# Reading an antibody interface, mutation by mutation

The starting design is an antibody Fv, made of a heavy-chain domain (VH) and a light-chain domain (VL), set against the strands and loops of an Ig-like domain-containing protein from Salmoninae. Every structure and binding change described here comes from computation, and none has been measured.

Target sequence: MAESRVHNQFKLTSKNYVEADVGEEVTLPCHLSPDTSAVATTIRWFKGTECIYLYKNGQVTERSGYKGRVSLITQELERGNVSLRLRDFRWSDTGFYICQVIHGEQKEEAAVGLRDREGKCSRTPVMFLNT

Starting design: VH: EVTLKESGPALVKPTQTLTLTCTFSGFSLDADLMGVGWIRQPPGKALEWLANIIVRGFKQYNPSLKNRLTISKDTSKNQVVLTMTNMDPVDTATYYCARLDGPRFDVWGQGTMVTVSS VL: DIQMTQSPSSLSASVGDRVTITCLASEDVDNELAWYQQKPGKAPKLLIYAASNLQSGVPSRFSGSGSGTDYTLTISSLQPEDFATYYCQQVYTNPLTFGGGTKVEIK

Co-folded model of the target and the binder:
């Protein structure tokens, strides 16, 4: 379907944060609103101040510490879904991530926090904690 | 020890701009999942979220007030500043700043009462 | 916007009573819910985050439960220092929104 064509700015929608267990794949949500193709946009994902993923002109650049672990859902770009999949979640991945989408002179950003599902390291069974 | 303290005028006239400063210590805004938020409470009423500032100076605003609010940080002074334009008597409230640690406001300032009257 | 409806708006209770306060979200908030205690003239104090996690330094008589749209704060044995107003807050999506509060008074 045709996108809205005149002076409509898109916004980005997300949720404030997501949780994952170590080793799990997690999706950092980010969507254009209204649903509009993002194929011709520039998409950056940041962890803190560091750009970890860049999509521009169909080309992808990943930061070395994230290479092979991050991806967009390519078919979903046509519907404005620019969410980032992050595989093999590690405690070092905890933090705020920023989704940035640029089209022409318009730049929009949304933030999502990523944390371990229990808010801290809790994988180790508690054998002697508090005993 | 983490602390936050609000400062600014106690009395503002309608249409004026309010500037509030949150001075904090014991944490860094550059740390993972850290931020500072502003929340207000009219006398005898519920809490209302105004704005957050987080990593990279990323800012989040209550959309009902977005065109009136500006939040910024001065990391050299450990300060966060909130500016609210076009004040009205309905904006009379206690204004709090609070540390955002992940999705939670875990440490609050004592609050500062701002009265808007002619 | 997600509306948060607390009930009751106030209650009277005696020391030692079990107190239950409810918070109903207008939409699923996926356990992204916090509870705060506020005493007159004081700032709110965080009690519970992520629906059921007890904030460090908060007495174990406070607990949170629920899922989806329905959440509960329970005080298992009310103490004199627990007479206050309690607020829920969703942190699932912006704008962040608070419940209207529940005032817990001495009977």
């Amino acid at each position: 379907m045709a996108e809205s064509r005149v002076h409509n700015q898109f916004k980005l929608t997300s949720k404030n944060y997501v949780e994952a267990d170590v080793g799990e794949e997690v999706t950092l949500p980010c969507h254009l609103s209204p649903d509009t193709s993002a194929v011709a946009t520039t998409i950056r994902w940041f962890k803190g101040t560091e750009c970890i993923y860049l999509y521009k002109n169909g080309q992808v650049t990943e930061r070395s510490g994230y290479k092979g672990r991050v991806s967009l859902i390519t078919q979903e770009l046509e519907r404005g879904n620019v969410s980032l999949r992050l595989r093999d979640f590690r405690w070092s991945d905890t933090g705020f991530y920023i989704c940035q989408v640029i089209h022409g002179e318009q730049k929009e950003e949304a933030a999502v926090g990523l944390r371990d599902r229990e808010g801290k390291c809790s994988r180790t069974p508690v054998m002697f904690l508090n005993t | 020890e983490v602390t936050l303290k609000e400062s600014g005028p106690a009395l503002v006239k309608p249409t004026q701009t309010l500037t509030l400063t949150c001075t904090f210590s014991g944490f860094s805004l550059d740390a993972d999942l850290m931020g500072v938020g502003w929340i207000r409470q009219p006398p005898g009423k519920a809490l209302e979220w105004l704005a957050n500032i987080i990593v990279r100076g990323f800012k989040q605003y209550n959309p009902s007030l977005k065109n009136r609010l500006t939040i910024s940080k001065d990391t050299s002074k450990n300060q966060v500043v909130l500016t609210m334009t076009n004040m009205d008597p309905v904006d009379t409230a206690t204004y709090y700043c609070a540390r955002l640690d992940g999705p939670r406001f875990d440490v609050w300032g004592q609050g500062t009462m701002v009265t808007v009257s002619s | 916007d997600i509306q948060m409806t607390q009930s009751p708006s106030s209650l009277s209770a005696s020391v030692g009573d079990r107190v239950t306060i409810t918070c109903l979200a207008s939409e699923d908030v996926d356990n992204e819910l916090a509870w705060y205690q506020q005493k007159p003239g004081k700032a709110p104090k965080l009690l519970i985050y992520a629906a059921s996690n007890l904030q460090s330094g908060v007495p174990s008589r406070f607990s949170g439960s629920g899922s989806g749209t329905d959440y509960t704060l329970t005080i298992s044995s009310l103490q004199p220092e627990d007479f206050a107003t309690y607020y829920c807050q969703q942190v699932y999506t912006n704008p962040l929104t608070f419940g209207g509060g529940t005032k817990v008074e001495i009977k």

Residues are numbered sequentially along each chain, without an antibody numbering scheme.

VH covers a largely nonpolar patch. VH L33, I54 and V55 gather around target F96, while VH R56 and F58 lie against target I98. Nearby, salt bridges join VH D32 to target K47 and VH R56 to target E109. The VL side is more polar: VL D30 pairs with target K15, and VL V91, Y92 and N94 hydrogen-bond to target N16.

## Step 1: VL N94F

Q: What happens when VL N94F puts an aromatic ring in CDR-L3?

A: The variant is predicted to bind more weakly than the start. The asparagine hydrogen-bonds to target N16, which a phenylalanine side chain cannot do. Losing that bond is a plausible cause, though the variant has no reliable modelled pose.

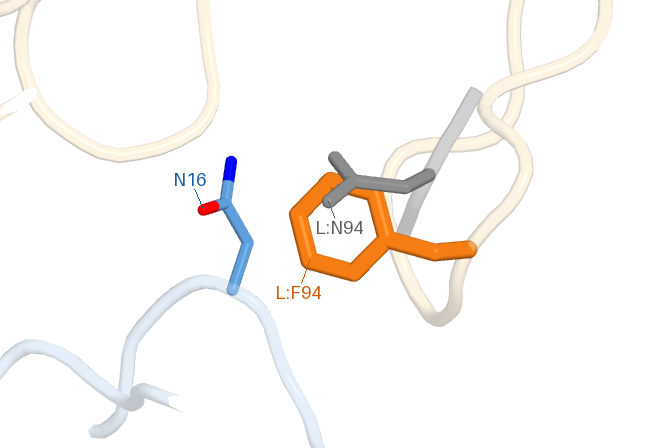
VL N94F beside target N16, with the old side chain in gray, the new one in orange and the target in blue. These views use one predicted model apiece and draw its polar contacts as dashes; the description keeps to bonds found in a majority of the models.

## Step 2: VH R56Y and L100V

Q: How do VH R56Y in CDR-H2 and VH L100V in CDR-H3 fare together?

A: They are predicted to impair binding severely. The arginine rests against target F46, G48, T49 and I98 and pairs with target E109, while the leucine only grazes target F96. Tyrosine replaces a flexible, charged chain with a rigid ring, and valine shortens the leucine's reach. The new contacts are uncertain, and neither mutation can be blamed alone.

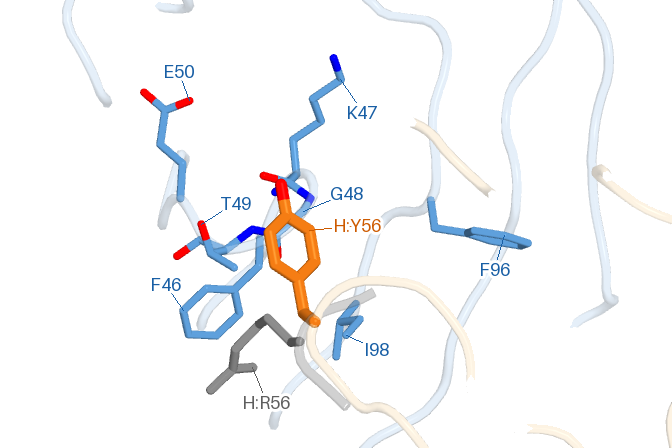
VH R56Y, laid onto the earlier pose, with target F46, G48, T49, F96 and I98.

## Step 3: VH L33Y and VL V91K

Q: What comes of pairing VH L33Y with VL V91K?

A: The combination is computed to be unfavorable. VH L33, in CDR-H1, nestles against target T94, G95, F96 and G113, and VL V91 bonds to target N16 through its backbone. Tyrosine may crowd the first site, or lysine may bring unwelcome charge near target K15, but the variant cannot be placed well enough to tell.

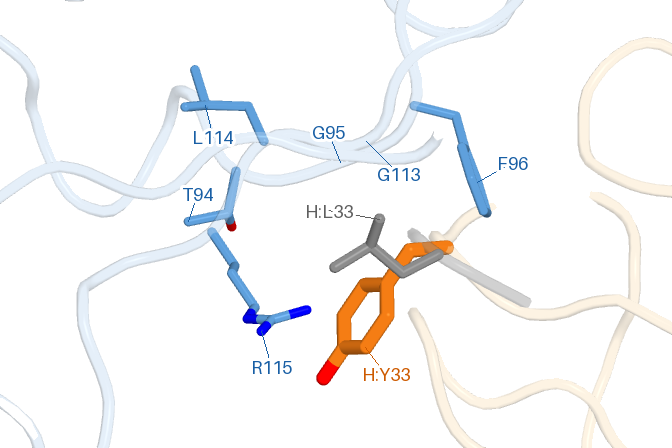
VH L33Y among target T94, G95, F96, G113, L114 and R115.

## Step 4: VH I54M and VL N53K

Q: Do VH I54M and VL N53K change the prediction?

A: Yes, this design is predicted to bind more weakly. VH I54 leans on target F96, and VL N53, in CDR-L2, only just reaches target E118. Methionine is more flexible than isoleucine, and lysine could in principle pair with that glutamate. Without a dependable structure, the contacts do not explain the result.

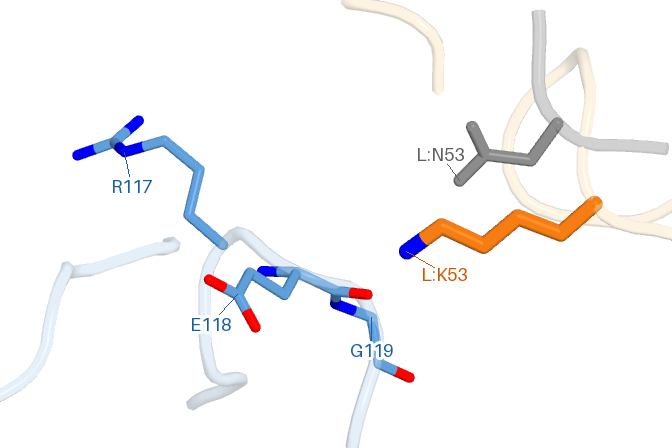
VL N53K near target R117, E118 and G119.

## Step 5: VH L33M and I54D

Q: What if VH L33M and VH I54D are made at once?

A: Together they are computed to be strongly unfavorable. Both original side chains touch target F96, and where their replacements settle is unclear. Methionine stays nonpolar, but aspartate would have to shed water to lie against an aromatic ring. That cost could contribute, although the aspartate is not tested separately.

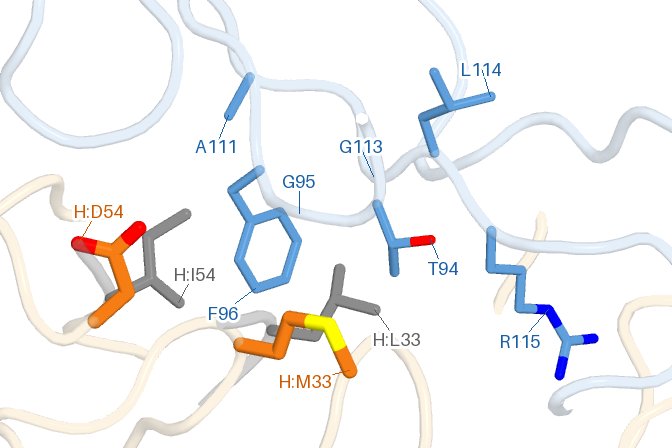
VH L33M and I54D, overlaid on the earlier pose, with target G95, F96, A111 and G113.

## Step 6: VH R56W and F58Y

Q: How does CDR-H2 respond to VH R56W with VH F58Y?

A: The variant is predicted to bind far more weakly. Tryptophan adds bulk and cannot reproduce the arginine's salt bridge to target E109. Tyrosine adds a hydroxyl to a ring that lies on target I98, E109, A110 and A111. Either could disturb the fit, but the resulting arrangement is unresolved.

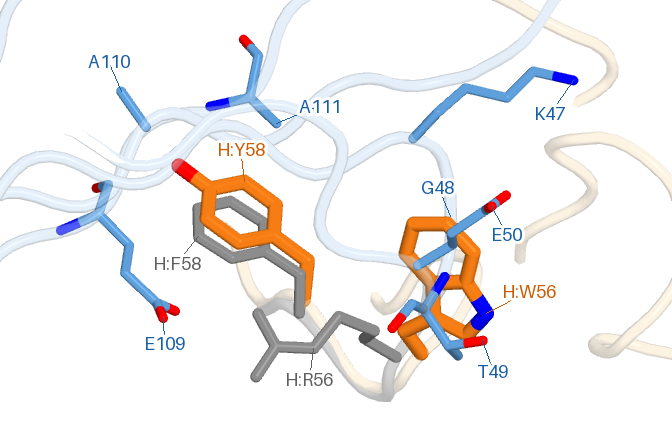
VH R56W and F58Y, placed on the earlier pose, with target G48, T49, E109, A110 and A111.

## Step 7: VH F58R and VL Y92L

Q: What is the effect of VH F58R alongside VL Y92L?

A: These mutations are predicted to impair binding greatly, so the start remains the running best. Both remove aromatic rings: VH F58 covers target I98 and the neighboring strand, and VL Y92 lies along target K15. Arginine may suit its mostly nonpolar spot poorly, though there is no trustworthy pose to check.

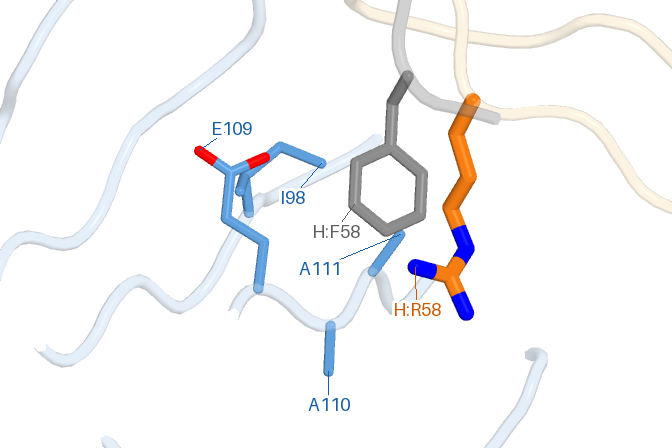
VH F58R with target I98, E109, A110 and A111.

## Step 8: VH D32G

Q: What happens when VH D32G removes a side chain from CDR-H1?

A: The mutation is predicted to improve binding, and this variant becomes the running best. The aspartate pairs with target K47 and touches target G95, whereas glycine merely brushes target G95 and F96. Elsewhere, VL Y49 gains a hydrogen bond to target E118, and VH L33 loses touch with target T94.

These contacts do not clearly explain the gain. Perhaps the salt bridge fails to repay the cost of partly burying a charge, or glycine lets the loop relax.

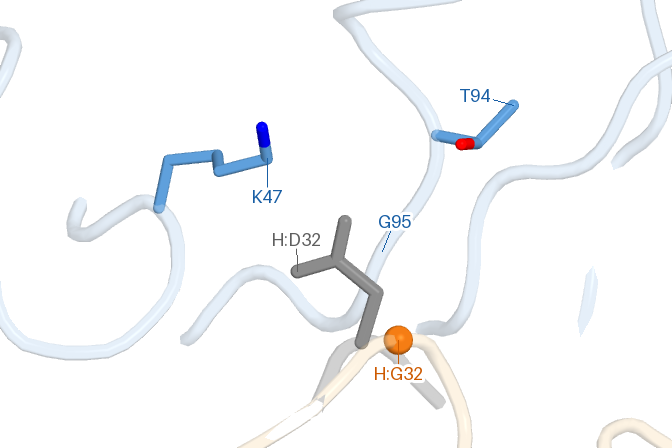
VH D32G beside target K47, T94 and G95.

## Step 9: VH G102N and VL Y92D

Q: How do VH G102N in CDR-H3 and VL Y92D in CDR-L3 compare with the running best?

A: The design is predicted to bind far more tightly, and both mutations are carried forward with VH D32G. At VH 102, glycine's backbone bond to target Y17 gives way to an asparagine that hydrogen-bonds to the backbone of target N16 and touches target F96. At VL 92, packing against target K15 becomes a salt bridge, while the backbone bond to target N16 survives.

VL E32 also loses both a like-charge encounter with target E19 and a salt bridge to target R115, and VH P103 parts from that arginine. A better polar match to the target's K15–N16 loop probably helps, but the credit cannot be divided.

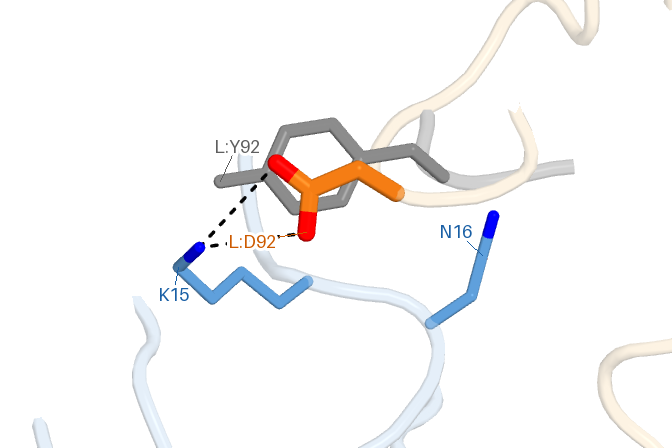
VL Y92D with target K15 and N16.

## Step 10: VH N102Y and VL T93A

Q: What follows from VH N102Y together with VL T93A?

A: The pair is computed to be highly unfavorable. Tyrosine touches target N16, F96 and G113 and still hydrogen-bonds to N16, though the asparagine's bond is specifically to that residue's backbone. Alanine gives up the threonine's contact with target K15 and only skims target N16. The altered bond, the extra bulk or the lost VL packing could each matter.

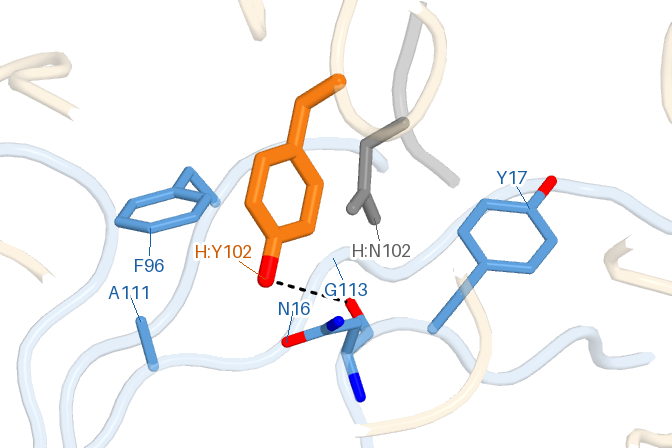
VH N102Y among target N16, Y17, F96, A111 and G113.

## Step 11: VH N102D and VL E32L

Q: What if VH N102D adds a negative charge while VL E32L removes one from CDR-L1?

A: The exchange is predicted to impair binding sharply. The pose shifts: the aspartate touches target Y17 and F96 and makes a backbone hydrogen bond to target R115, while the leucine meets target Y17 more fully than the glutamate does. Both VH 102 and VL V91 lose their bonds to target N16. Aspartate lacks asparagine's side-chain hydrogen-bond donor, which may be part of the cause.

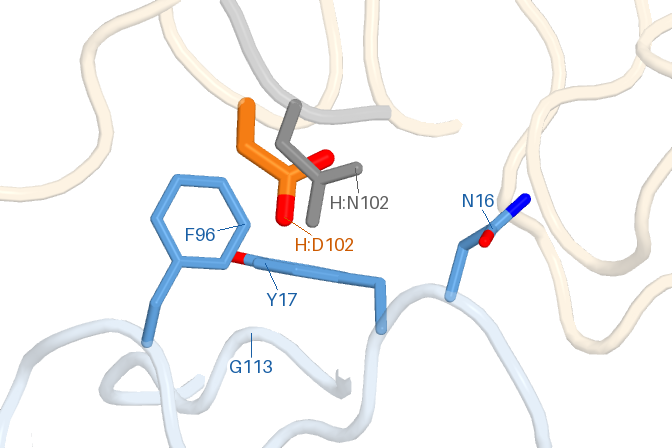
VH N102D with target N16, Y17, F96 and G113.

## Step 12: VH F58V and VL T93L

Q: How does the design fare with VH F58V and VL T93L?

A: It is predicted to bind more weakly than the running best. Valine keeps the phenylalanine's contact with target I98 but no longer reaches target E109, A110 or A111. At VL 93, leucine rests on target K15 just as threonine does. The smaller VH footprint is the likelier explanation, though it is not isolated here.

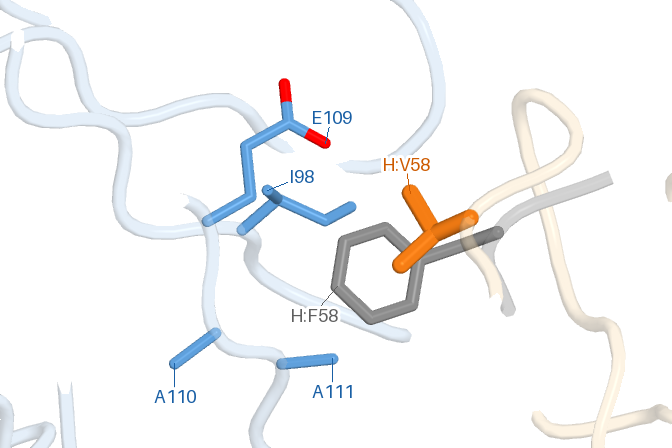
VH F58V facing target I98, E109, A110 and A111.

## Step 13: VH I54L and VL E32L

Q: What do the leucines of VH I54L and VL E32L do in combination?

A: They are computed to be unfavorable. VH 54 stays against target F96, VL 32 goes from a light touch to packing on target Y17, and VL D92 adds packing against target K15. Nothing in these contacts accounts for the decline.

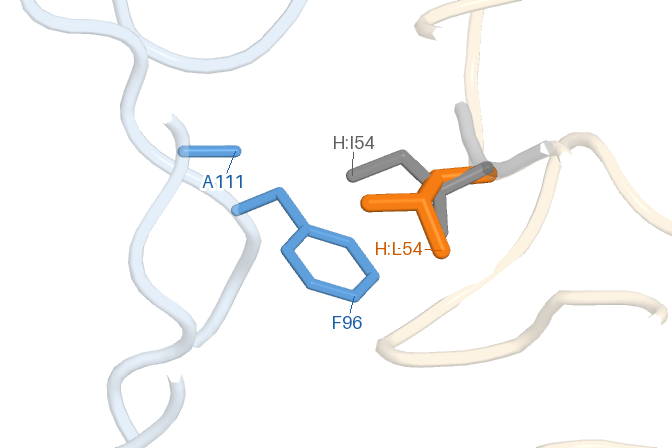
VH I54L beside target F96 and A111.

## Step 14: VH L33N and M34V

Q: How does CDR-H1 take the neighboring mutations VH L33N and M34V?

A: This variant is predicted to bind much more weakly. In the running best, the leucine spans target G95, F96, G113 and R115, whereas asparagine makes only glancing contact with target T94, G95 and F96. VH 34 scarcely reaches target F96 in either form.

The binder also shifts. VH G32 gains a backbone bond with target F96, VH L100 packs against that residue, and VH N102 bonds to the backbone of target L114 instead of N16. These new contacts apparently do not make up for what is lost.

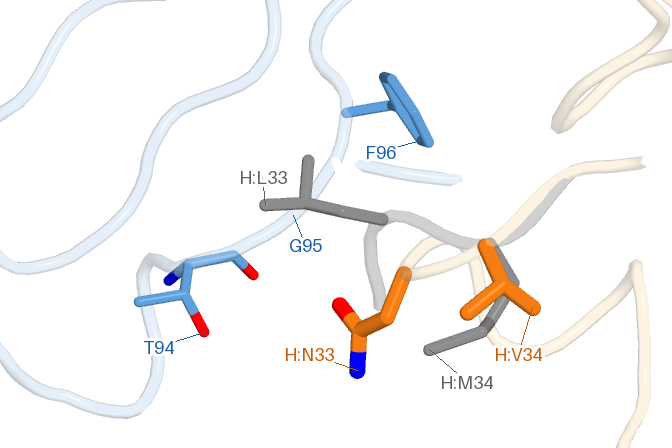
VH L33N and M34V with target T94, G95 and F96, the old binder laid onto the new pose.

## Step 15: VH I54L and R56V

Q: What happens when VH I54L is paired with VH R56V?

A: The pair is predicted to improve binding greatly, and both mutations join the running best. VH 54 keeps its contact with target F96. The arginine by now packs only against target G48 and T49, without its original salt bridge, while valine touches target G48 and F96. VH L33 also gains contact with target Y17.

A compact nonpolar side chain may fit beside target F96 better than arginine or the large rings of steps 2 and 6. Still, neither mutation is tested alone, and VH I54L also appears in the unfavorable pair of step 13.

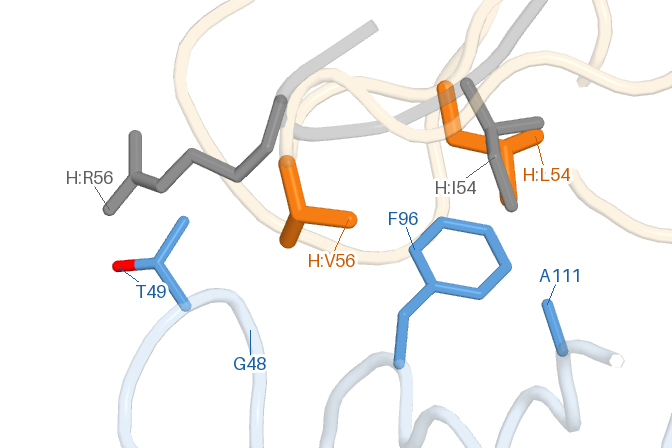
VH R56V and I54L with target G48, T49, F96 and A111.

## Step 16: VH F58E

Q: What does VH F58E do on its own?

A: It is computed to be very unfavorable, leaving the running best unchanged. Of the ring's packing on target I98, E109, A110 and A111, glutamate retains only A111, and it brings a negative charge close to target E109. VH V56 also loses target G48, while VL E32 gains packing on target Y17. Lost coverage and charge repulsion probably act together.

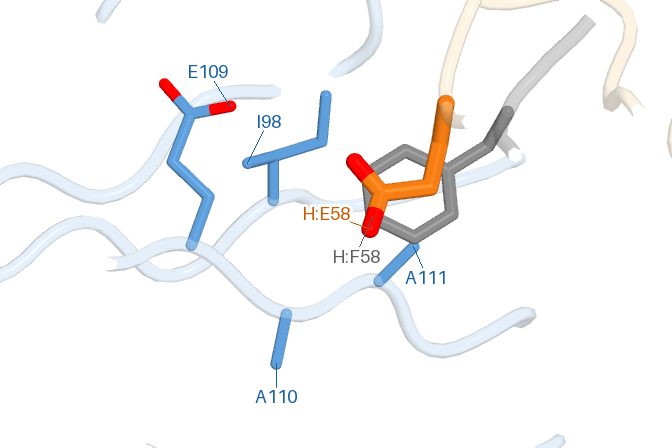
VH F58E next to target I98, E109, A110 and A111.

## The overall best design

The best design is that of step 15, carrying VH D32G, I54L, R56V and G102N with VL Y92D. Its interface is modelled with confidence, and it is predicted to bind far more tightly than the start.

Final design: VH: EVTLKESGPALVKPTQTLTLTCTFSGFSLDAGLMGVGWIRQPPGKALEWLANILVVGFKQYNPSLKNRLTISKDTSKNQVVLTMTNMDPVDTATYYCARLDNPRFDVWGQGTMVTVSS VL: DIQMTQSPSSLSASVGDRVTITCLASEDVDNELAWYQQKPGKAPKLLIYAASNLQSGVPSRFSGSGSGTDYTLTISSLQPEDFATYYCQQVDTNPLTFGGGTKVEIK

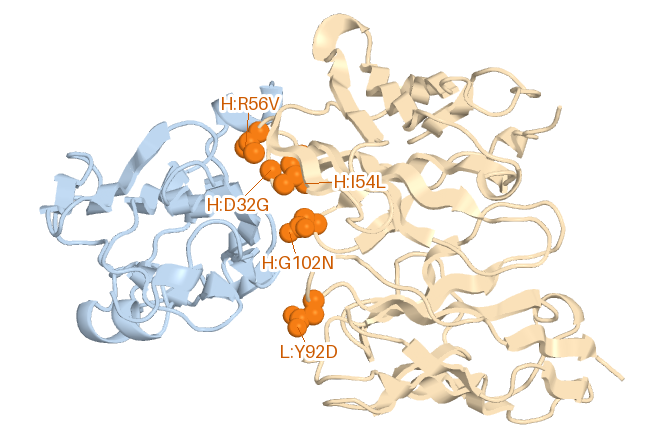
The whole final complex, with the target in pale blue, the binder in pale orange and the side chains that differ from the start as orange spheres.

## What this target wants from a binder

The predictions favor aliphatic side chains around target F96, supplied by VH L33, L54, V55 and V56, and a phenylalanine at VH 58 stretching from target I98 to the E109–A111 strand. Every variant that replaces VH L33 or F58 fares worse. At VH 32, glycine is preferred to aspartate, even at the price of a salt bridge.

At the target's K15–N16 loop, the predictions favor polar partners. VL D30 and D92 pair with target K15, while VH N102, VL N94 and the backbones of VL V91 and D92 hydrogen-bond to target N16. Alongside them, VH P103 rests on target Y17 and VH D101 pairs with target R115, although VH R104 puts a like charge near that arginine.

The clearest things to avoid, each tested alone, are glutamate at VH 58 and phenylalanine at VL 94. Paired mutations argue more tentatively against large rings at VH 56, aspartate at VH 54, and tyrosine or aspartate in place of VH N102.